Engineer: The target is ParE, a plasmid stabilization system protein from an unclassified Parabacteroides. The site mixes hydrophobic side chains on strands with charged, polar loops. How does a nanobody cover the first without burying the second unpaired?

Target sequence: MARRIVWTQNANLTLKDTLLYFRKRNGNNKYSRQLYDKFNEILLLVAQSPTIGGQTEIDNVRYIIPHPDYMIFYQYDTRKITVLTLWDCRQDPNRLKTKNS

Starting nanobody: QVQLVESGGGLVQAGGSLRLSCAVSGRDFFRFAMGWFRQAPGKEREFVATIIWPIGRALYADSVKGRFTISRDTAKNMVFLQMNSLKIEDTALYYCAVGSGRSPPSLREEEFYDYWGQGTQVTVSS

Folding the sequences together gives this model.
Amino acid sequence: MARRIVWTQNANLTLKDTLLYFRKRNGNNKYSRQLYDKFNEILLLVAQSPTIGGQTEIDNVRYIIPHPDYMIFYQYDTRKITVLTLWDCRQDPNRLKTKNS
Amino acid sequence: QVQLVESGGGLVQAGGSLRLSCAVSGRDFFRFAMGWFRQAPGKEREFVATIIWPIGRALYADSVKGRFTISRDTAKNMVFLQMNSLKIEDTALYYCAVGSGRSPPSLREEEFYDYWGQGTQVTVSS
């Protein structure tokens, strides 16, 4: 009786761009695959027990931290988990631009 | 459709304070981040501050850290920028913006934000 996991278009685009960034930076897919596997693992747990995520000020919207650099915001109901966005806490491309300060 | 309306701009002496407000209207739009950008004459628009809407976590440009505070009122769909210890170089047209959590670039870049206000002028005199 696990809920379906649905990714919004915006969340899918963010995931794709994130994984592509690391593939380009590292010259291989190893880290991107590990990162994706971590995201998928915790989302499967959320599908069984959606209240394990942290609360937000928006009803039925919660978050998880599958990796120190990332938050996943999701909405849930009795039938599905909807991934609303994947947020990069470090914003790796812009960390290099702001390191001067 | 989403609309943003800024207010609270004006003329202030250096060392003074202003509070900007931005009201957001529109439906069926996930507000991931709302923030402020500014554009001085002859310069490109630059990041000032943003707040992650669901959890209230703020990010600031280094040039305003410790002087500006961003906050939000989720019930009223408003974001605020409290600007203290204002400097002449803070003179600019200040824009409110909102983004839905689309992929990179970062929250500090204009391209993250889907909808923009018209701007409110802040002028700091010596």

Analyst: At the start, the binder's Phe30, Phe32, Pro54 and Ile55 cover a patch formed by target Phe73, Leu84, Thr85 and Trp87, while CDR3 reaches a helix. Numbering is sequential along each chain. Every structure and outcome here is computed, and none is measured.

Engineer: The first step is L59Q in CDR2, where the binder's leucine has no consistent contact. What happens?

Analyst: It is predicted to stabilize the complex. Gln59 grazes target Trp87, Gln91, Asp92 and Pro93, and an amide probably suits this polar edge better than leucine. The substitution enters the parent sequence.

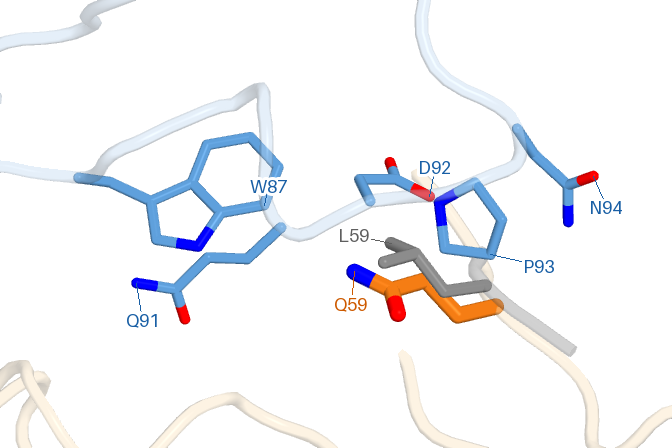
L59Q near target Trp87, Gln91 and Asp92, with the old side chain gray, the new one orange and target residues blue. The close-ups each come from a single predicted structure, whose polar contacts are dashed; the description keeps to bonds found in a majority of the models.

Engineer: Next come S100Y, R102L and S103L in CDR3. Ser100 hydrogen-bonds to target Asn10, Arg102 lies against target Asn10 and Leu13, and the Ser103 backbone bonds to target Thr14.

Analyst: Together they are expected to reduce affinity sharply, and no reliable binding mode emerges. Three hydrophobic replacements may suit this largely polar helix face poorly, but their effects can't be separated.

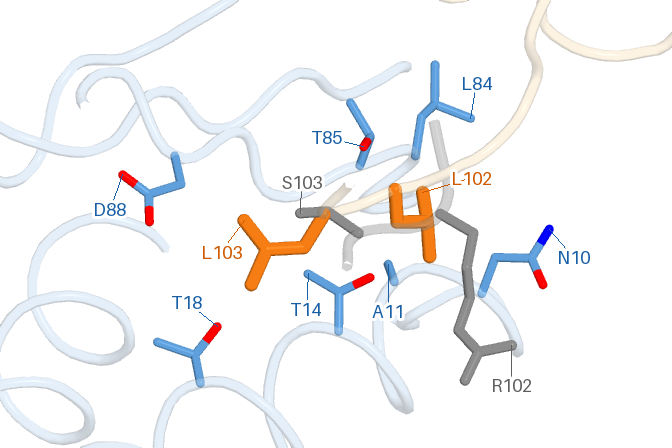
R102L and S103L near target Asn10, Thr14 and Thr18.

Engineer: What about R57S? This CDR2 arginine only brushes target Arg95 and Leu96.

Analyst: Predicted affinity is essentially unchanged. Ser57 lightly touches target Arg95 and Lys97. Removing a positive charge near those residues might seem helpful, but both side chains are peripheral in this pose. The parent sequence keeps arginine.

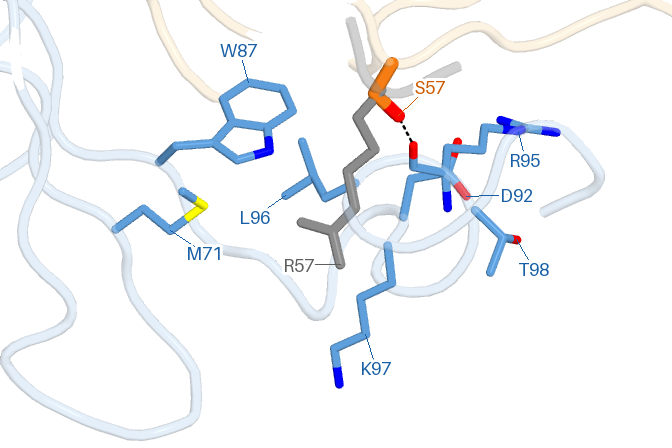
R57S near target Arg95, Leu96 and Lys97.

Engineer: And S100T, at the serine bonded to target Asn10?

Analyst: Again the expected affinity hardly moves. Threonine retains the hydrogen bond, so its hydroxyl seems to do the same job. Binder Arg57 also comes near the like charge of target Arg95. Serine stays.

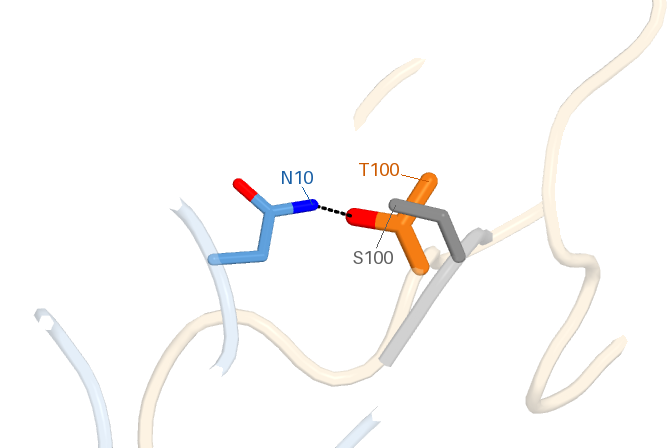
S100T beside target Asn10.

Engineer: Now I52W, Q59R and R108W. In CDR2, Ile52 rests on target Trp87 and Gln59 skims that residue and the following loop. CDR3's Arg108 just reaches target Pro93.

Analyst: This set is predicted to destabilize the complex greatly, leaving the binder's placement uncertain. Two added tryptophans could crowd the area around target Trp87, though any of the substitutions might be responsible.

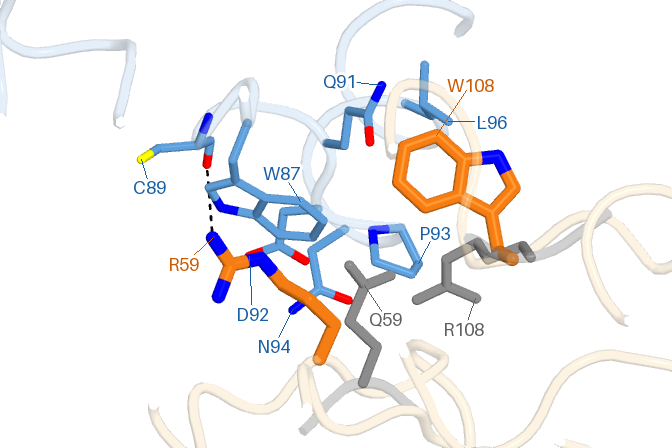
Q59R and R108W near target Trp87, Asp92 and Pro93.

Engineer: Take F32A, S103G and L107F. CDR1's Phe32 covers target Phe73, Thr85 and Trp87, Ser103 has its backbone bond to target Thr14, and CDR3's Leu107 touches target Trp87.

Analyst: They are expected to reduce affinity severely, with no dependable pose. Alanine may leave a gap over the hydrophobic patch, and glycine may loosen CDR3.

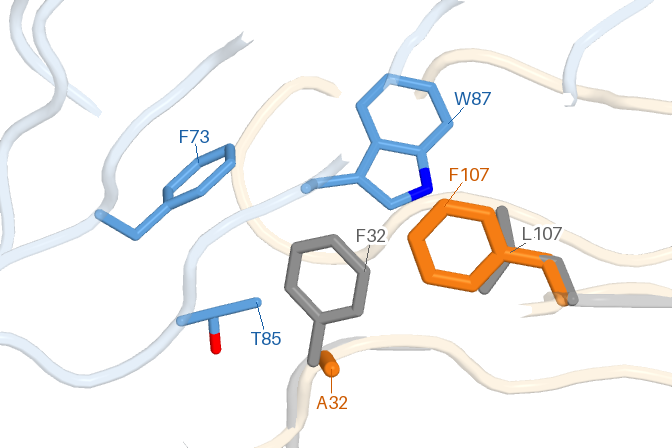
L107F and F32A overlaid on the parent pose, with target Phe73, Thr85 and Trp87.

Engineer: How about P54L, R57M and R108Y? CDR2's Pro54 nestles against target Thr56, Ile58 and Phe73, with a backbone-to-backbone bond to target Glu57. The two arginines make only their glancing contacts.

Analyst: The combination is predicted to destabilize the complex strongly, and the binder has no clear position. Proline restricts the backbone, so replacing it may disturb the turn that presents that bond.

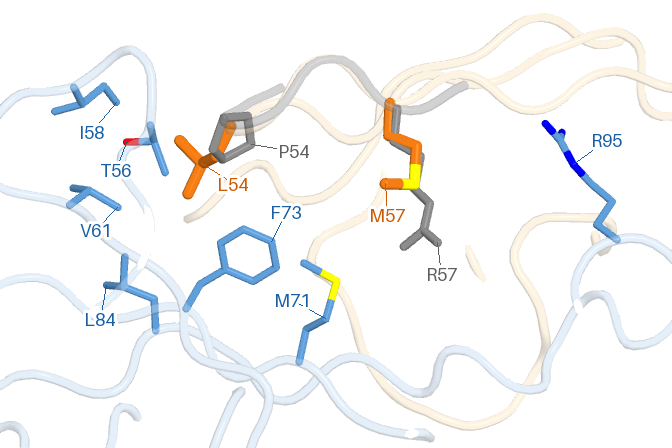
P54L and R57M near target Thr56, Ile58, Phe73 and Arg95.

Engineer: Then R57P, A58G and S100R. Arg57 skims target Arg95 and Leu96, CDR2's Ala58 skims target Asn94, and Ser100 bonds to target Asn10.

Analyst: These are expected to reduce affinity, and the pose is unresolved. Adjacent proline and glycine could reshape CDR2, while arginine is much longer than the serine it replaces.

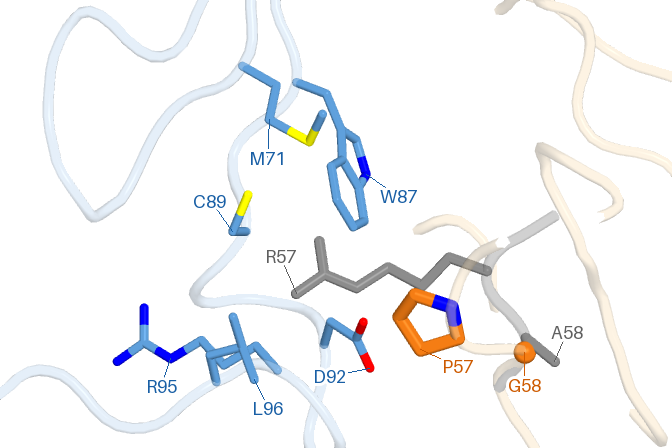
R57P and A58G overlaid on the parent pose, with target Trp87, Arg95 and Leu96.

Engineer: What of F30L, S100Y and L107T? CDR1's Phe30 sits on target Leu84 and Thr85, Ser100 bonds to target Asn10, and Leu107 meets target Trp87.

Analyst: They are predicted to destabilize the complex heavily, without a trustworthy pose. Both variants with tyrosine at binder position 100 fare badly, which hints at limited room, although neither isolates it. The parent sequence still carries only L59Q.

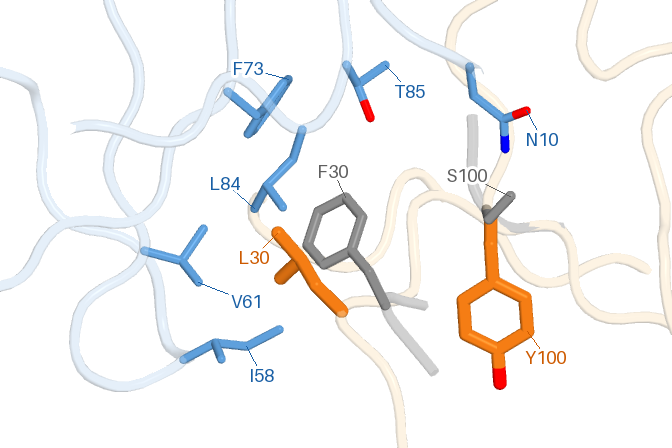
F30L and S100Y overlaid on the parent pose, with target Asn10, Leu84 and Thr85.

Engineer: Now F32L, R57S and L107R. Phe32 lies on target Phe73, Thr85 and Trp87, Arg57 brushes target Arg95 and Leu96, and Leu107 leans on target Trp87.

Analyst: This trio is expected to enhance affinity greatly, and all three join the parent sequence. The pose shifts. Leu32 still covers target Phe73 and Trp87, and Arg107 forms a salt bridge with target Asp92. Ser57 fits against target Arg95 and hydrogen-bonds to the backbone of target Asn94, Arg95 and Lys97. Binder Ile52 and Tyr60 gain packing on target Arg95 and Asn100, respectively.

R57S alone is neutral, so its new bonds appear to depend on the accompanying substitutions. Perhaps the salt bridge positions the target loop where a short hydroxyl side chain can reach its backbone.

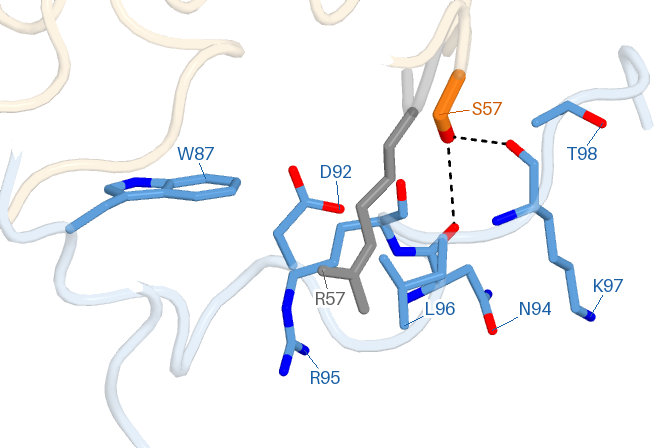
R57S near target Asn94, Arg95 and Lys97.

Engineer: On that parent sequence, what does A58Y do? Ala58 now just touches target Asn100.

Analyst: It is predicted to destabilize the complex markedly, and no pose is well defined. The alanine's faint contact doesn't explain so large an effect.

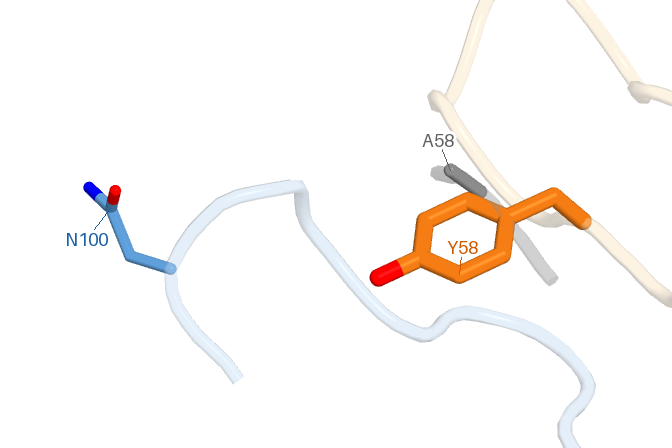
A58Y beside target Asn100.

Engineer: And R107S, at the arginine paired with target Asp92?

Analyst: That is expected to reduce affinity steeply. Ser107 still hydrogen-bonds to target Asp92, but the pose moves. Binder Gln59 picks up target Pro93, while Ile52 loses its packing on target Arg95, Ser57 its bond to that residue's backbone, and Ile55 its contact with target Phe73. Neutral hydrogen bonds apparently can't replace arginine's charge and reach.

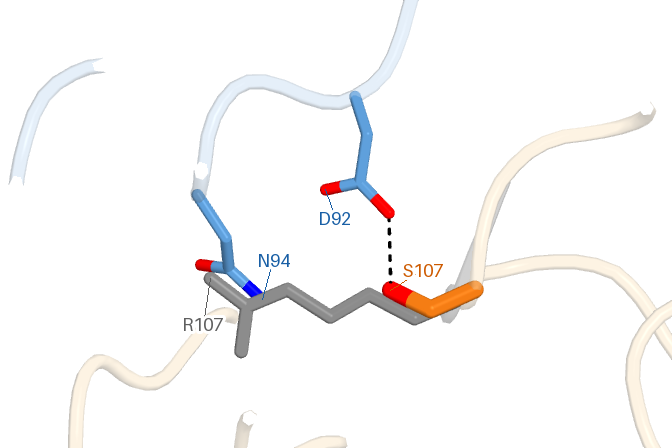
R107S near target Asp92 and Asn94.

Engineer: What about R107F, at the same salt bridge?

Analyst: Phenylalanine is predicted to destabilize the complex badly, with no credible pose. It offers bulk but can't pair with a carboxylate. Taken with the serine result, this suggests that the positive charge matters, so arginine stays.

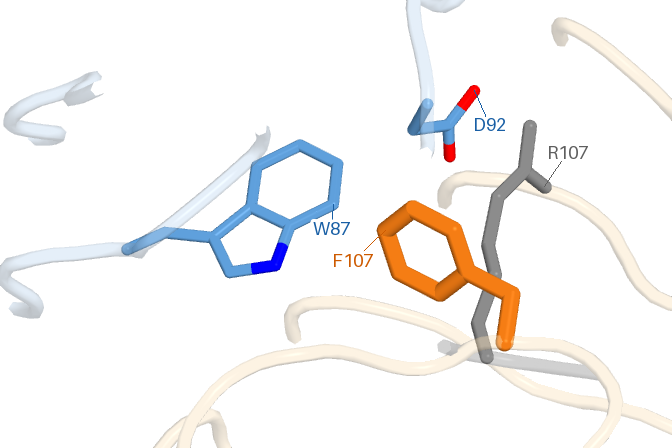
R107F overlaid on the parent pose, with target Trp87 and Asp92.

Engineer: Consider A58Y, S100T and P105R. Ala58 grazes target Asn100, Ser100 bonds to target Asn10 and through its backbone to target Thr85, and CDR3's Pro105 has no lasting contact.

Analyst: The set is expected to reduce affinity by a wide margin. In a shifted pose, Tyr58 finds no steady partner, Thr100 keeps only the backbone bond, and Arg105 brushes target Asp17. Binder Arg72 and Arg102 gain packing on target Glu57 and Leu13, but Ile52 and Ser57 both let go of target Arg95. That release may contribute to the loss.

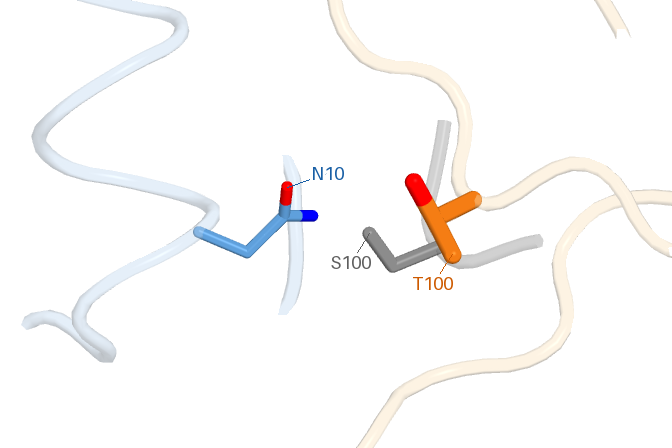
S100T beside target Asn10.

Engineer: Next are L32Y, I52T and R102L. Leu32 covers target Phe73 and Trp87, Ile52 touches target Trp87 and Arg95, and Arg102 now has a salt bridge with target Asp17.

Analyst: These are predicted to destabilize the complex substantially, and the binder's position is in doubt. They bring hydroxyls to a hydrophobic patch and remove a charge pair, either of which could be costly.

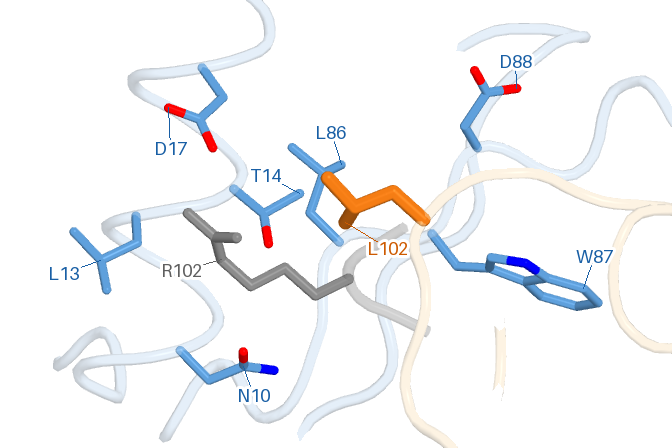
R102L overlaid on the parent pose, with target Leu13, Thr14 and Asp17.

Engineer: And F30N, L32H and W53Y? Phe30 lies across target Phe73, Leu84 and Thr85, Leu32 adjoins it on target Phe73 and Trp87, and CDR2's Trp53 scarcely meets target Ile58.

Analyst: They are expected to reduce affinity drastically, with no settled pose. Burying asparagine and histidine on that patch would probably strip them of water without supplying enough polar partners.

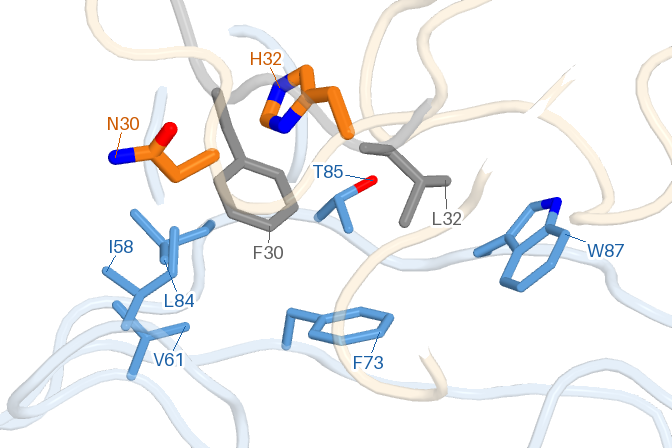
F30N and L32H overlaid on the parent pose, with target Phe73, Leu84 and Trp87.

Engineer: What happens with S106Q? This CDR3 serine rests against target Gln91.

Analyst: It is predicted to destabilize the complex considerably. Gln106 still touches target Gln91, but the pose changes, and binder Ile52 and Ser57 lose their hold on target Arg95. The longer side chain may nudge the target loop out of alignment with CDR2.

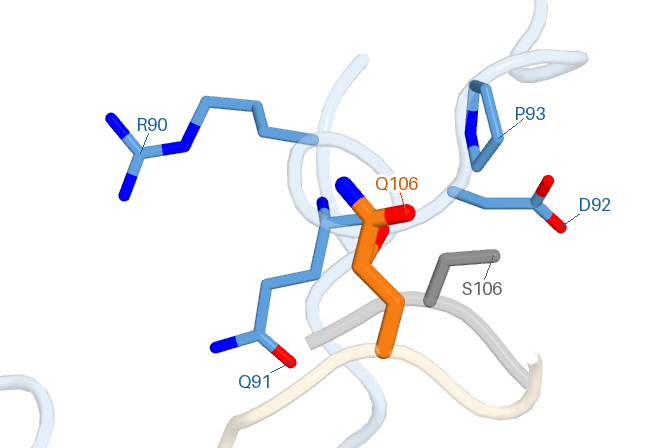
S106Q near target Arg90, Gln91 and Asp92.

Engineer: Now L32Y, P54I and F112L. Leu32 meets target Phe73 and Trp87, Pro54 meets target Thr56 and Phe73 and bonds to the Glu57 backbone, and CDR3's Phe112 touches target Trp87.

Analyst: The three are expected to reduce affinity a great deal, and no convincing pose results. Altering several contacts on the same aromatic pair may spoil the fit, though no single cause stands out.

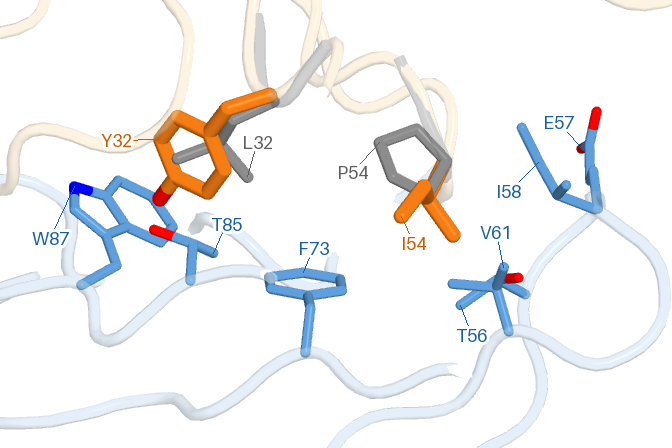
P54I and L32Y overlaid on the parent pose, with target Glu57, Phe73 and Trp87.

Engineer: How about R31I, A58Y and P105R? Neither CDR1's Arg31 nor Pro105 has a steady contact, and Ala58 grazes target Asn100.

Analyst: This combination is predicted to stabilize the complex and becomes the parent sequence. Tyr58 makes a backbone hydrogen bond to target Asn100 and lies against target Ser101. Arg105 brushes target Gln91, and Ile31 has no steady partner. Binder Ile55 trades target Phe73 for Thr56, and Arg102 gains target Leu13. Binder Ile52 leaves target Arg95, and Ser57 loses its bond to target Lys97 but keeps the one to Arg95.

Tyr58's contacts may help, yet A58Y fares badly both alone and with S100T and P105R. Its effect seems to depend on context, and the contacts don't reveal what part R31I plays.

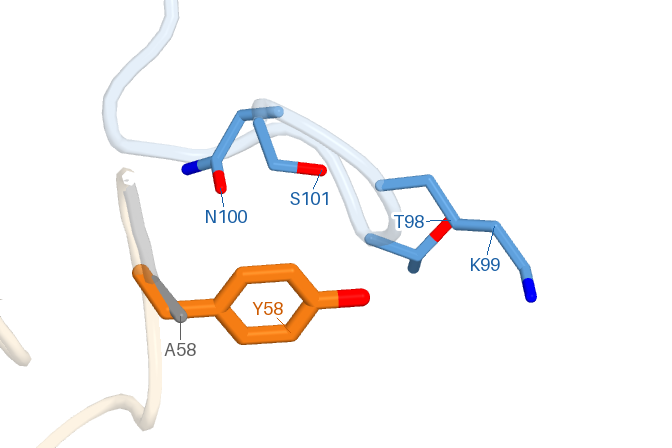
A58Y near target Lys99, Asn100 and Ser101.

Engineer: Which design comes out best overall?

Analyst: That last one, carrying R31I, F32L, R57S, A58Y, L59Q, P105R and L107R. It is expected to enhance affinity greatly over the start, and its interface is predicted with confidence.

Final nanobody: QVQLVESGGGLVQAGGSLRLSCAVSGRDFFILAMGWFRQAPGKEREFVATIIWPIGSYQYADSVKGRFTISRDTAKNMVFLQMNSLKIEDTALYYCAVGSGRSPRSRREEEFYDYWGQGTQVTVSS

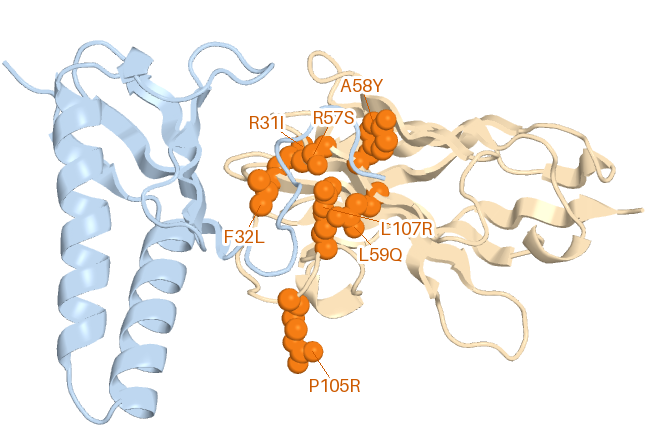
The final complex, with the target pale blue, the binder pale orange and side chains that differ from the start as orange spheres.

Engineer: So what does this target want from a binder?

Analyst: The predictions favor a hydrophobic center with well-placed polar partners around it. Binder Phe30, Leu32, Ile52, Pro54 and Phe112 cover the patch around target Phe73, Leu84 and Trp87, and Pro54 also pairs with the target Glu57 backbone.

At the rim, the best-supported preference is binder Arg107 opposite target Asp92, which also hydrogen-bonds to binder Gln59. Binder Arg102 and framework Arg72 pair with target Asp17 and Glu57. Small hydroxyl side chains suit binder positions 57, 100 and 106, against target Arg95, Asn10 and Gln91. The Ser57 bond to the target Arg95 backbone looks especially useful, since it disappears in every weaker variant whose pose shifts.

The predictions disfavor removing the charge at binder position 107, lengthening Ser106, or adding Tyr58 alone. Polar or tiny residues in the center, bulk at position 100 and replacement of Pro54 also look risky, though that evidence comes only from combined substitutions.